Refining a helical minibinder against a Nitratireductor polyketide cyclase/dehydrase

The target is a polyketide cyclase/dehydrase from Nitratireductor, possibly one domain of the full protein: MMSVAPAVADEAPPVDPGRDAVHQRHVRNGSVDPSAPVQASGEITIAAPPAKVWSVLSDVRNWPSIRSDIGDVAGDPEASPDAVFTWSTSGVRLTSKFGVVEPGRKLTWTTSLPGLVMAHEYRFEPDGAGGTRILCRESLWAPTVAPQIDDDELRSRIRSWLEGIKALAERS

The starting binder has 76 residues: DDDDDDDSSSSRVRRFLRKILNSLIRAYFKLAQIIQELAEDEDSGFSEEEIREMRAGLDKLFDNLFRKVRRAMRRA

Here is the predicted structure of the unmutated complex.
């Protein structure tokens, strides 16, 4: 039986530990960082049951099918509290950690790399017609890069991501 | 093509500058990642202070580059 006390070898130390700690606290509380300089939200309605929509997002191995520039998924890619996974987009490697995991209802996680920390909050609600409404919020802390990615750009990226989730979840 | 404002010379310059900006953003993160890998490799021979100085230098360089591109975008 493994001890729960020692650091696990697959959990790398945070790159920006103070910023990581703040974002981790918020995602464990089911939210994003309201003090982050860049924030945006989005929503979409998907013609698929909440359990199916949940399964698309909560297993990171599906992410390359949502957005084709995503790859190299490793670590613990199935959502569970505090699970850590790594992935890449456009040649940049990222580390993410799940916070709140409420199957079919809520999912939060952080994403980090040197110079960037994000928080992601996803809520899943029945739409009353057998489908699902996703409500998404994101916060972004990246002091050198954030002036180049304003709230409108982040909102556009959220919309594109949500459309990818919709497309995958609605496949038969 | 006088019906499409997106084909103006100002719009083309701004789109070009945005492509440069996106390339610079990717370069920034790749370099920041390399510096972090050096920090995690104790055999690299870099002290914590040297790593901190490299990170600060990277941030300063790219902050200046980003400001210049943004200024050019506003003038376009």
């Amino acid at each position: 039986m493994m001890s729960v006390a020692p650091a696990v070898a697959d959990e790398a130390p945070p790159v920006d530990p103070g910023r990581d700690a703040v974002h981790q606290r918020h995602v464990r509380n089911g939210s994003v960082d309201p003090s982050a300089p860049v924030q945006a939200s989005g929503e979409i309605t998907i013609a698929a049951p909440p359990a199916k929509v949940w399964s698309v997002l909560s297993d990171v191995r599906n992410w390359p099918s949502i957005r084709s520039d995503i790859g190299d998924v490793a670590g613990d890619p199935e959502a569970s509290p505090d699970a850590v996974f790594t992935w890449s987009t456009s040649g940049v490697r990222l580390t993410s950690k799940f916070g709140v995991v409420e199957p079919g209802r809520k999912l939060t996680w952080t994403t980090s790399l040197p110079g960037l920390v994000m928080a992601h909050e996803y809520r899943f609600e029945p739409d009353g017609a057998g489908g699902t409404r996703i409500l998404c919020r994101e916060s972004l802390w990246a002091p050198t890069v954030a002036p180049q990615i304003d709230d409108d750009e982040l909102r556009s990226r959220i919309r594109s991501w949500l459309e990818g989730i919709k497309a995958l979840a609605e496949r038969s | 093509d006088d019906d499409d404002d997106d084909d103006s010379s100002s719009s083309r310059v701004r789109r070009f500058l945005r492509k440069i900006l996106n390339s610079l953003i990717r370069a920034y993160f790749k370099l920041a990642q390399i510096i972090q890998e050096l920090a995690e490799d104790e055999d690299s021979g870099f002290s914590e202070e040297e790593i901190r100085e490299m990170r600060a230098g990277l941030d300063k360089l790219f902050d200046n580059l980003f400001r210049k591109v943004r200024r050019a975008m506003r003038r376009a």

The binder lays two helices across a site with a hydrophobic middle, formed by the target's Val92, Leu113 and Leu116 on strands and Val145 on a loop. Around these lie Gly91, Arg93, Pro114, Thr144 and Val15, along with a helical stretch that carries Pro147 and Gln148.

Every structure and every verdict on binding here comes from computation, and none from experiment. Each round makes one or more substitutions in the best design so far, called the reference, and compares the variant with it. A variant that is superior by the score becomes the new reference. Otherwise its substitutions are dropped.

Round 1. D59Y replaces the binder's Asp59, which sits on the second helix and hydrogen bonds to the target's Thr144. The variant is far inferior by the score, and the prediction cannot place it on the target with confidence. Tyrosine has a hydroxyl, but carries it at the far end of a bulky ring, probably out of position for the bond that the short aspartate makes.

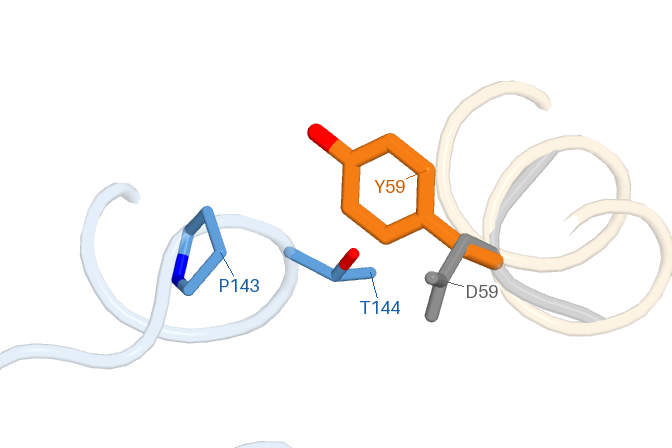
D59Y overlaid on the reference pose near Pro143 and Thr144, with the old side chain in gray, the new one in orange and target residues in blue. Dashes in these pictures mark polar contacts in a single prediction; a bond that most other predictions lack is treated as absent in the text.

Round 2. D59N exchanges the same aspartate, the partner of the target's Thr144, for an amide of almost identical shape. By the score this too is far inferior, with no dependable binding pose. Size can hardly be the cause here. Taken together, the two substitutions suggest that the position needs the carboxylate itself, a stronger hydrogen bond acceptor than an amide.

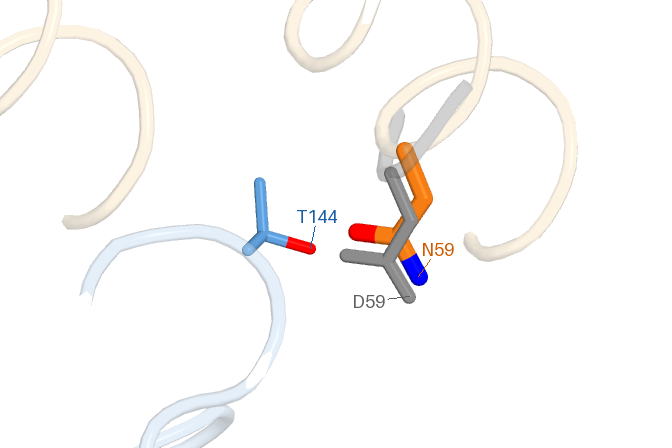
D59N, superimposed on the reference pose, beside the target's Thr144.

Round 3. K30E, E37K and R70M enter together. On the binder's first helix, Lys30 rests against the target's Gly91 and Glu37 forms a salt bridge with Arg93. On the second, Arg70 hydrogen bonds to the backbone of Pro147 and lies against Gln148. The combination proves far inferior by the score, and its placement is uncertain. A lysine facing Arg93 could turn attraction into repulsion, and methionine cannot supply arginine's hydrogen bond, but the loss cannot be assigned to any one change.

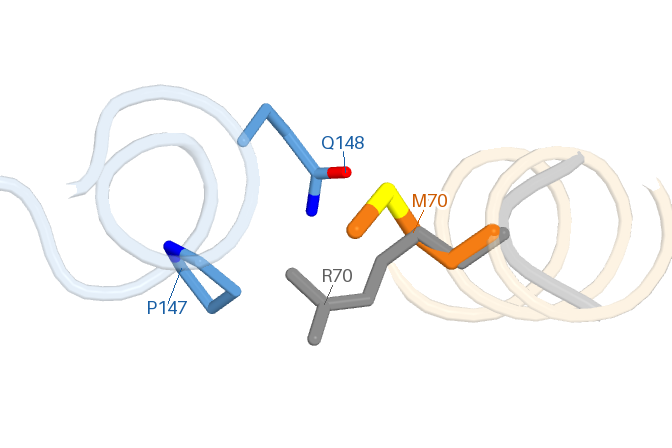
R70M laid onto the reference pose, with the target's Pro147 and Gln148.

Round 4. Q33N shortens the binder's Gln33 by one methylene group. This first-helix residue lies against the target's Arg93 and hydrogen bonds to its backbone. The variant is superior by the score and becomes the reference, so Asn33 is carried forward. Asparagine keeps both interactions, and the contacts alone therefore do not explain the gain. One possibility is that a shorter, less flexible side chain holds the same bond more easily.

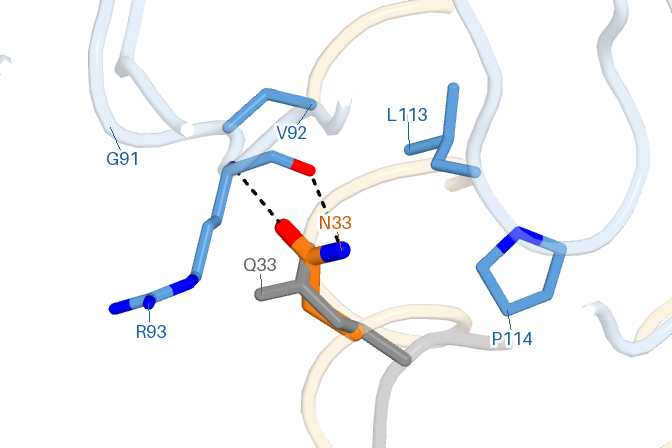
Q33N among the target's Gly91, Val92, Arg93, Leu113 and Pro114.

Round 5. F66N puts a small amide in place of the binder's Phe66, whose ring extends from the second helix to touch the target's Thr144, Val145 and Gln148. The result is far inferior by the score, and no reliable complex emerges. Asparagine probably leaves uncovered much of the surface that the ring buries, and its polar end is a poor match for valine.

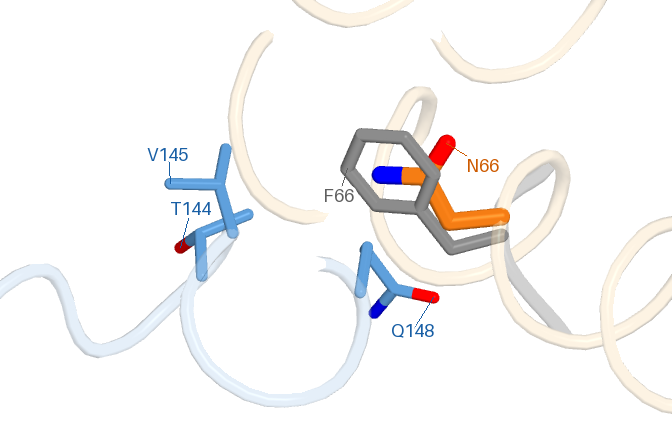
F66N overlaid on the reference pose at the target's Thr144, Val145 and Gln148.

Round 6. R55E reverses the charge of the binder's Arg55, a second-helix residue that leans on the target's Val15. The score ranks the variant inferior to the reference. Glu55 makes no lasting contact with the target. Arginine's long chain can pack against nonpolar groups, and the shorter, acidic glutamate seems less suited to that role.

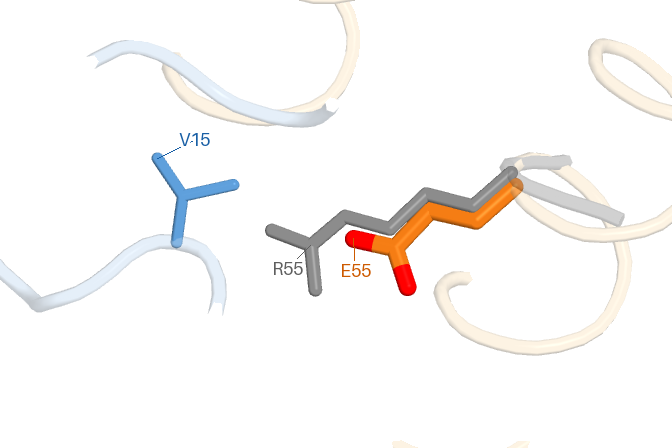
R55E and the target's Val15.

Round 7. R70H alters the binder's Arg70, which in the current reference packs against the target's Gln148. This variant is far inferior by the score, leaving its new contacts in doubt. Histidine is shorter, stiffer and mostly uncharged, so it may lack the reach or the charge that arginine brings to this end of the site.

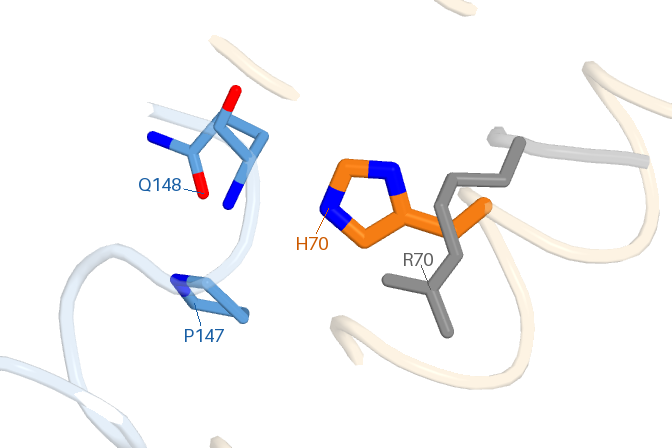
R70H beside the target's Pro147 and Gln148.

Round 8. E40L makes a first-helix position of the binder hydrophobic, removing a glutamate that only grazes the target's Ala12. The variant is about level by the score, and the reference stays. Leu40 brushes Pro13 just as lightly, while the binder's Arg55 picks up a contact with Pro114. Position 40 appears too peripheral for leucine to bury much surface.

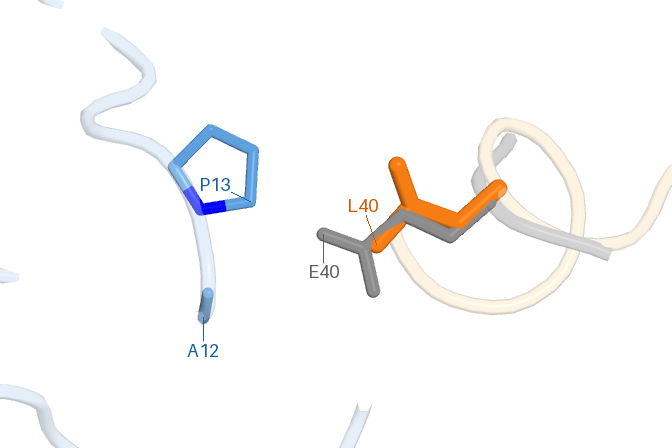
E40L near the target's Ala12 and Pro13.

Round 9. Q36R lengthens the binder's Gln36, which packs against the target's Val15 and Pro114 from the first helix, and gives it a positive charge. By the score the variant is far inferior, and the model finds no convincing way to dock it. Arginine may be too large for the space, and it could also bring like charge close to the target's Arg93.

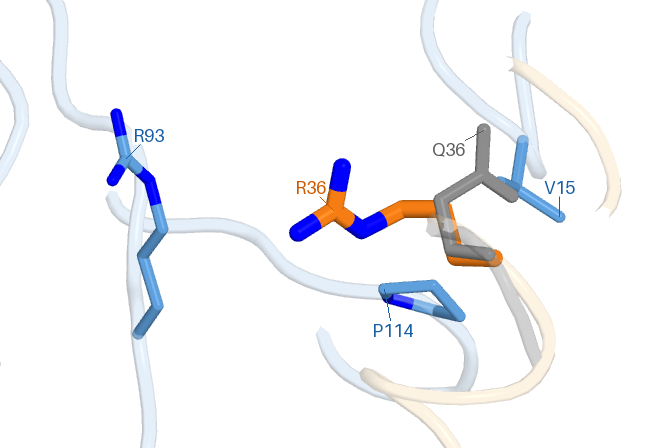
Q36R superimposed on the reference pose, with the target's Val15, Arg93 and Pro114.

Round 10. F66Q returns to the binder's ring that covers the target's Thr144, Val145 and Gln148, this time with the longer amide. It comes out far inferior by the score, again without a trustworthy pose. Since extra length does not help where asparagine falls short, the position probably needs a broad nonpolar face.

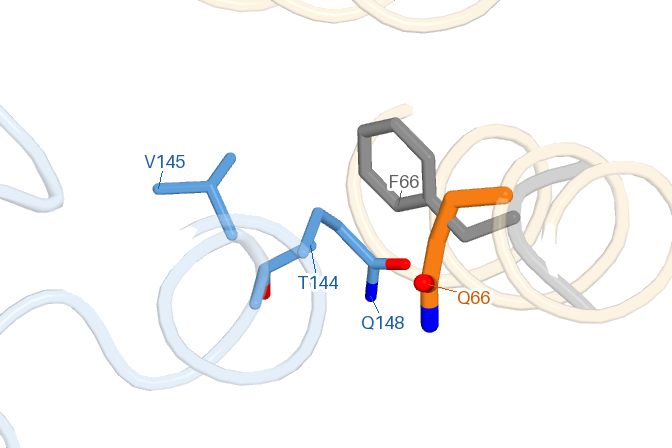
F66Q laid onto the reference pose, facing the target's Thr144, Val145 and Gln148.

Round 11. F29L, E40Y and F66K are combined. The binder's Phe29 reaches from the first helix into the target's cluster of Val92, Leu113, Leu116 and Val145. Glu40 skims Ala12, and Phe66 covers Thr144, Val145 and Gln148. The score places the variant far inferior to the reference, and its binding mode is unresolved. Leucine may underfill the cluster, but losing Phe66 is already very costly in rounds 5 and 10, so this round says little about the other two substitutions.

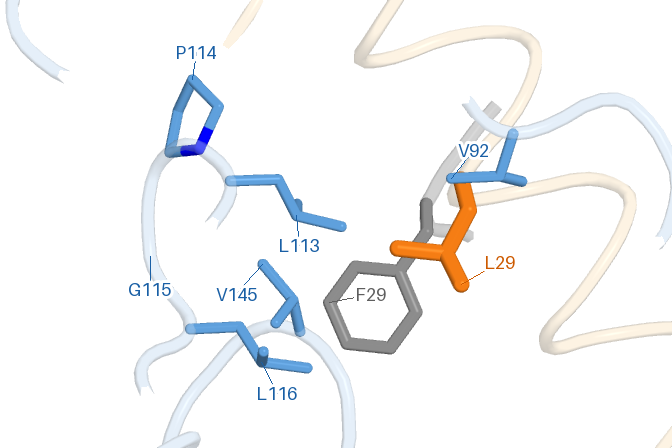
F29L with the target's Val92, Leu113, Pro114, Gly115, Leu116 and Val145.

Round 12. F29Y adds a single hydroxyl to the binder's ring that sits among the target's Val92, Leu113, Leu116 and Val145. The variant is far inferior by the score and cannot be positioned reliably. None of those four side chains can hydrogen bond, so the hydroxyl would probably be buried without a partner or would crowd a snug fit.

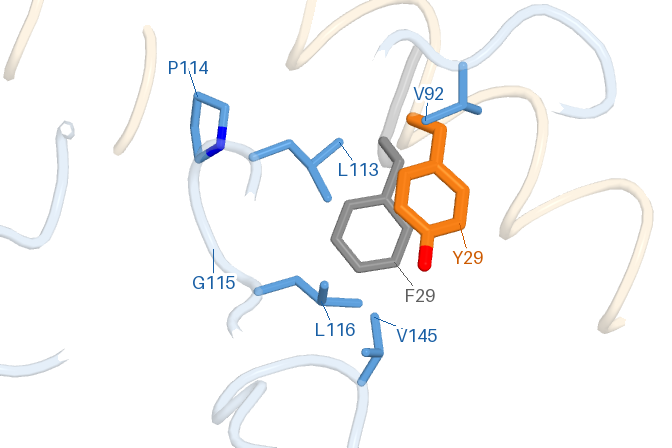
F29Y overlaid on the reference pose amid the target's Val92, Leu113, Leu116 and Val145.

Round 13. R26S, K30D and R70W remove three positive charges from the binder. Arg26, on the first helix, just reaches the target's Ser90 and Val92, while Lys30 rests on Gly91 and Arg70 on Gln148. Together the substitutions are far inferior by the score, with no settled pose. Losing Arg70 could be enough, given round 7, although the effects at positions 26 and 30 cannot be separated from it.

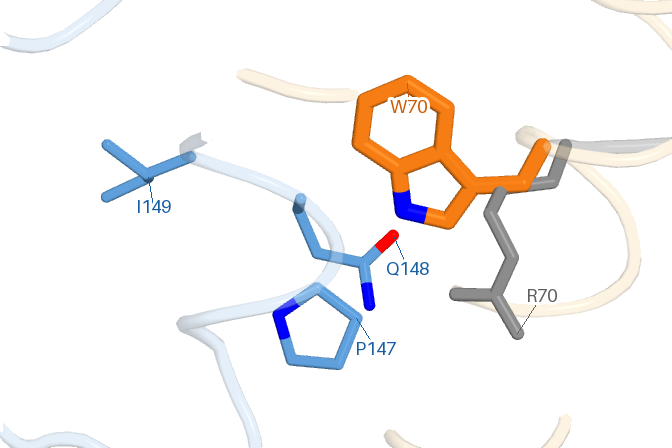
R70W superimposed on the reference pose by the target's Pro147, Gln148 and Ile149.

Round 14. E40W, D59Q and F66H change the binder's glancing contact with the target's Ala12, its hydrogen bond to Thr144, and its ring over Thr144, Val145 and Gln148. This set is far inferior by the score, and the predicted arrangement is unreliable. Glutamine lacks the carboxylate and histidine is smaller and more polar than phenylalanine. Both fit the earlier losses at those positions, though neither is tested alone.

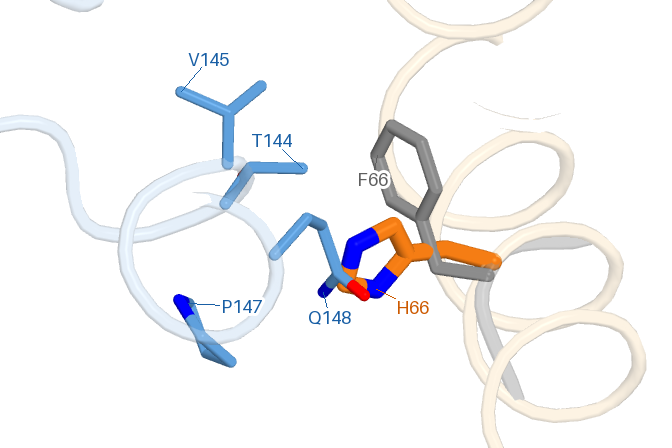
F66H laid onto the reference pose, with the target's Thr144, Val145, Pro147 and Gln148.

Round 15. R26M gives an uncharged side chain to the binder position where arginine lightly touches the target's Ser90 and Val92. The score is essentially unchanged, so Arg26 remains in the reference. Met26 does pack against Val92, a reasonable nonpolar pairing, but an added contact at the rim of the site seems to count for little.

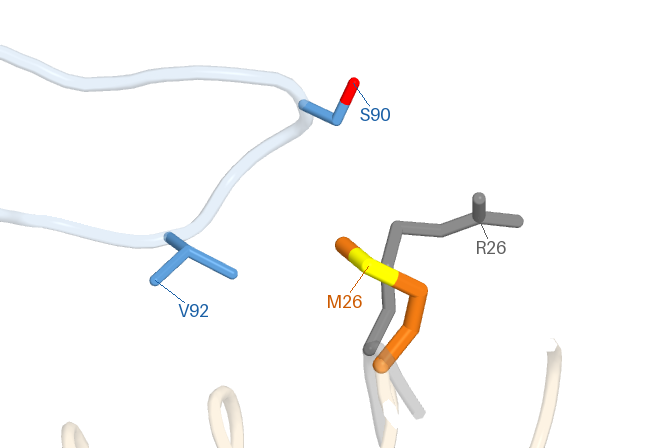
R26M next to the target's Ser90 and Val92.

Round 16. Q36T installs a short, branched side chain where the binder's Gln36 meets the target's Val15 and Pro114. The variant is far inferior by the score, and its position on the target is undetermined. Threonine may not span the gap, and it is less comfortable in a helix. With both a longer and a shorter residue faring poorly, glutamine's size looks well matched to this spot.

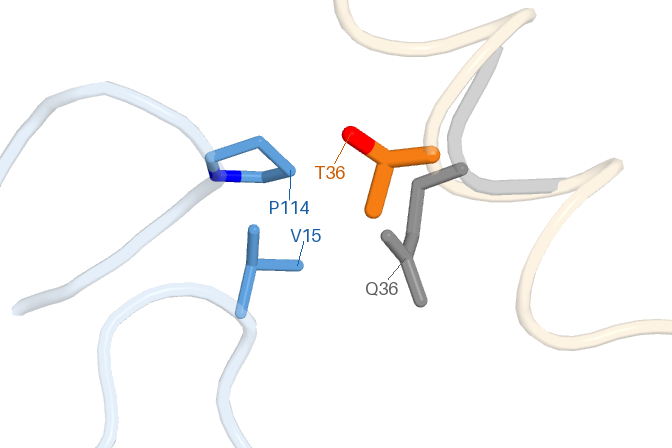
Q36T overlaid on the reference pose near the target's Val15 and Pro114.

Round 17. D5N, E37D and A76V are made together. The binder's Asp5 and Ala76 lie in its terminal loops and have no persistent contact with the target. Nor, in the current reference, does Glu37, despite its salt bridge in the starting design. By the score the variant is superior, and all three substitutions pass into the new reference. Asp37 forms a salt bridge with the target's Arg93, while Asn5 and Val76 stay clear of the interface. The restored charge pair is a plausible source of the gain, but no variant isolates it.

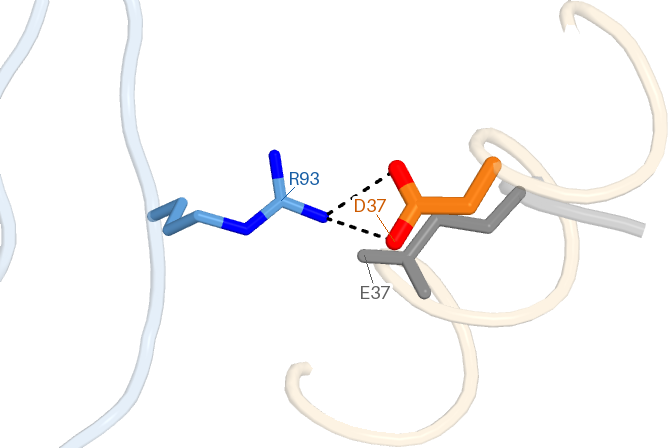
E37D and the target's Arg93.

Round 18. R55Y places an aromatic ring at the binder's position 55, where arginine now has no consistent contact with the target. The variant is superior by the score and takes over as the reference. Tyr55 packs against the target's Pro14 and Pro114. Elsewhere, the binder's Asn22 gains a hydrogen bond to Glu153, and Asn33 adds one to Arg93 through its backbone. Aromatic rings stack well on proline, which may explain why tyrosine helps where glutamate hurts.

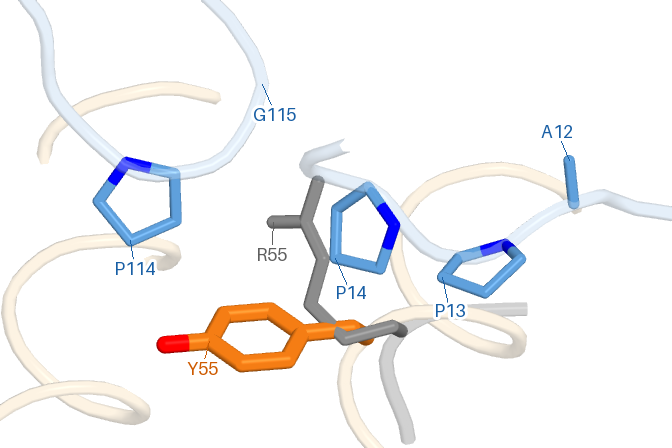
R55Y among the target's Ala12, Pro13, Pro14, Pro114 and Gly115.

The design from round 18 is the best overall. It carries D5N, Q33N, E37D, R55Y and A76V, is far superior to the starting binder by the score, and has a confidently predicted interface.

Its sequence is: DDDDNDDSSSSRVRRFLRKILNSLIRAYFKLANIIQDLAEDEDSGFSEEEIREMYAGLDKLFDNLFRKVRRAMRRV

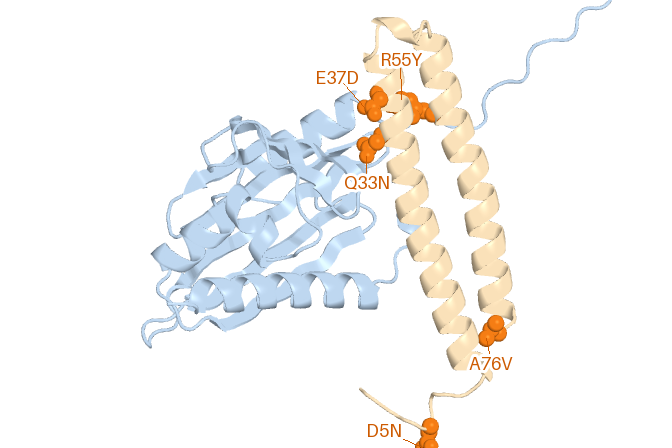
The whole final complex, with the target in pale blue, the binder in pale orange and the side chains that differ from the start as orange spheres.

For this target, the predictions favor a binder with nonpolar rings at the center of the interface: Phe29 in the target's cluster of Val92, Leu113, Leu116 and Val145, and Phe66 over Thr144 and Gln148. The binder's Leu21, Ile25 and Tyr28 add packing nearby, though they are never varied. A further ring, Tyr55, suits the target's Pro14 and Pro114.

Around that center, the predictions favor polar side chains of particular length and charge. These are Asp59 for the target's Thr144, Arg70 for Gln148, Gln36 against Pro114, and Asn33 for the backbone of Arg93, probably helped by Asp37 pairing with its side chain.

The changes to avoid, because they are predicted to weaken binding, are a hydroxyl on the ring at 29, amides at 66, asparagine or tyrosine at 59, histidine at 70, arginine or threonine at 36, and glutamate at 55. Hydrophobic side chains at the rim, as tried singly at 26 and 40, are tolerated but bring no computed advantage.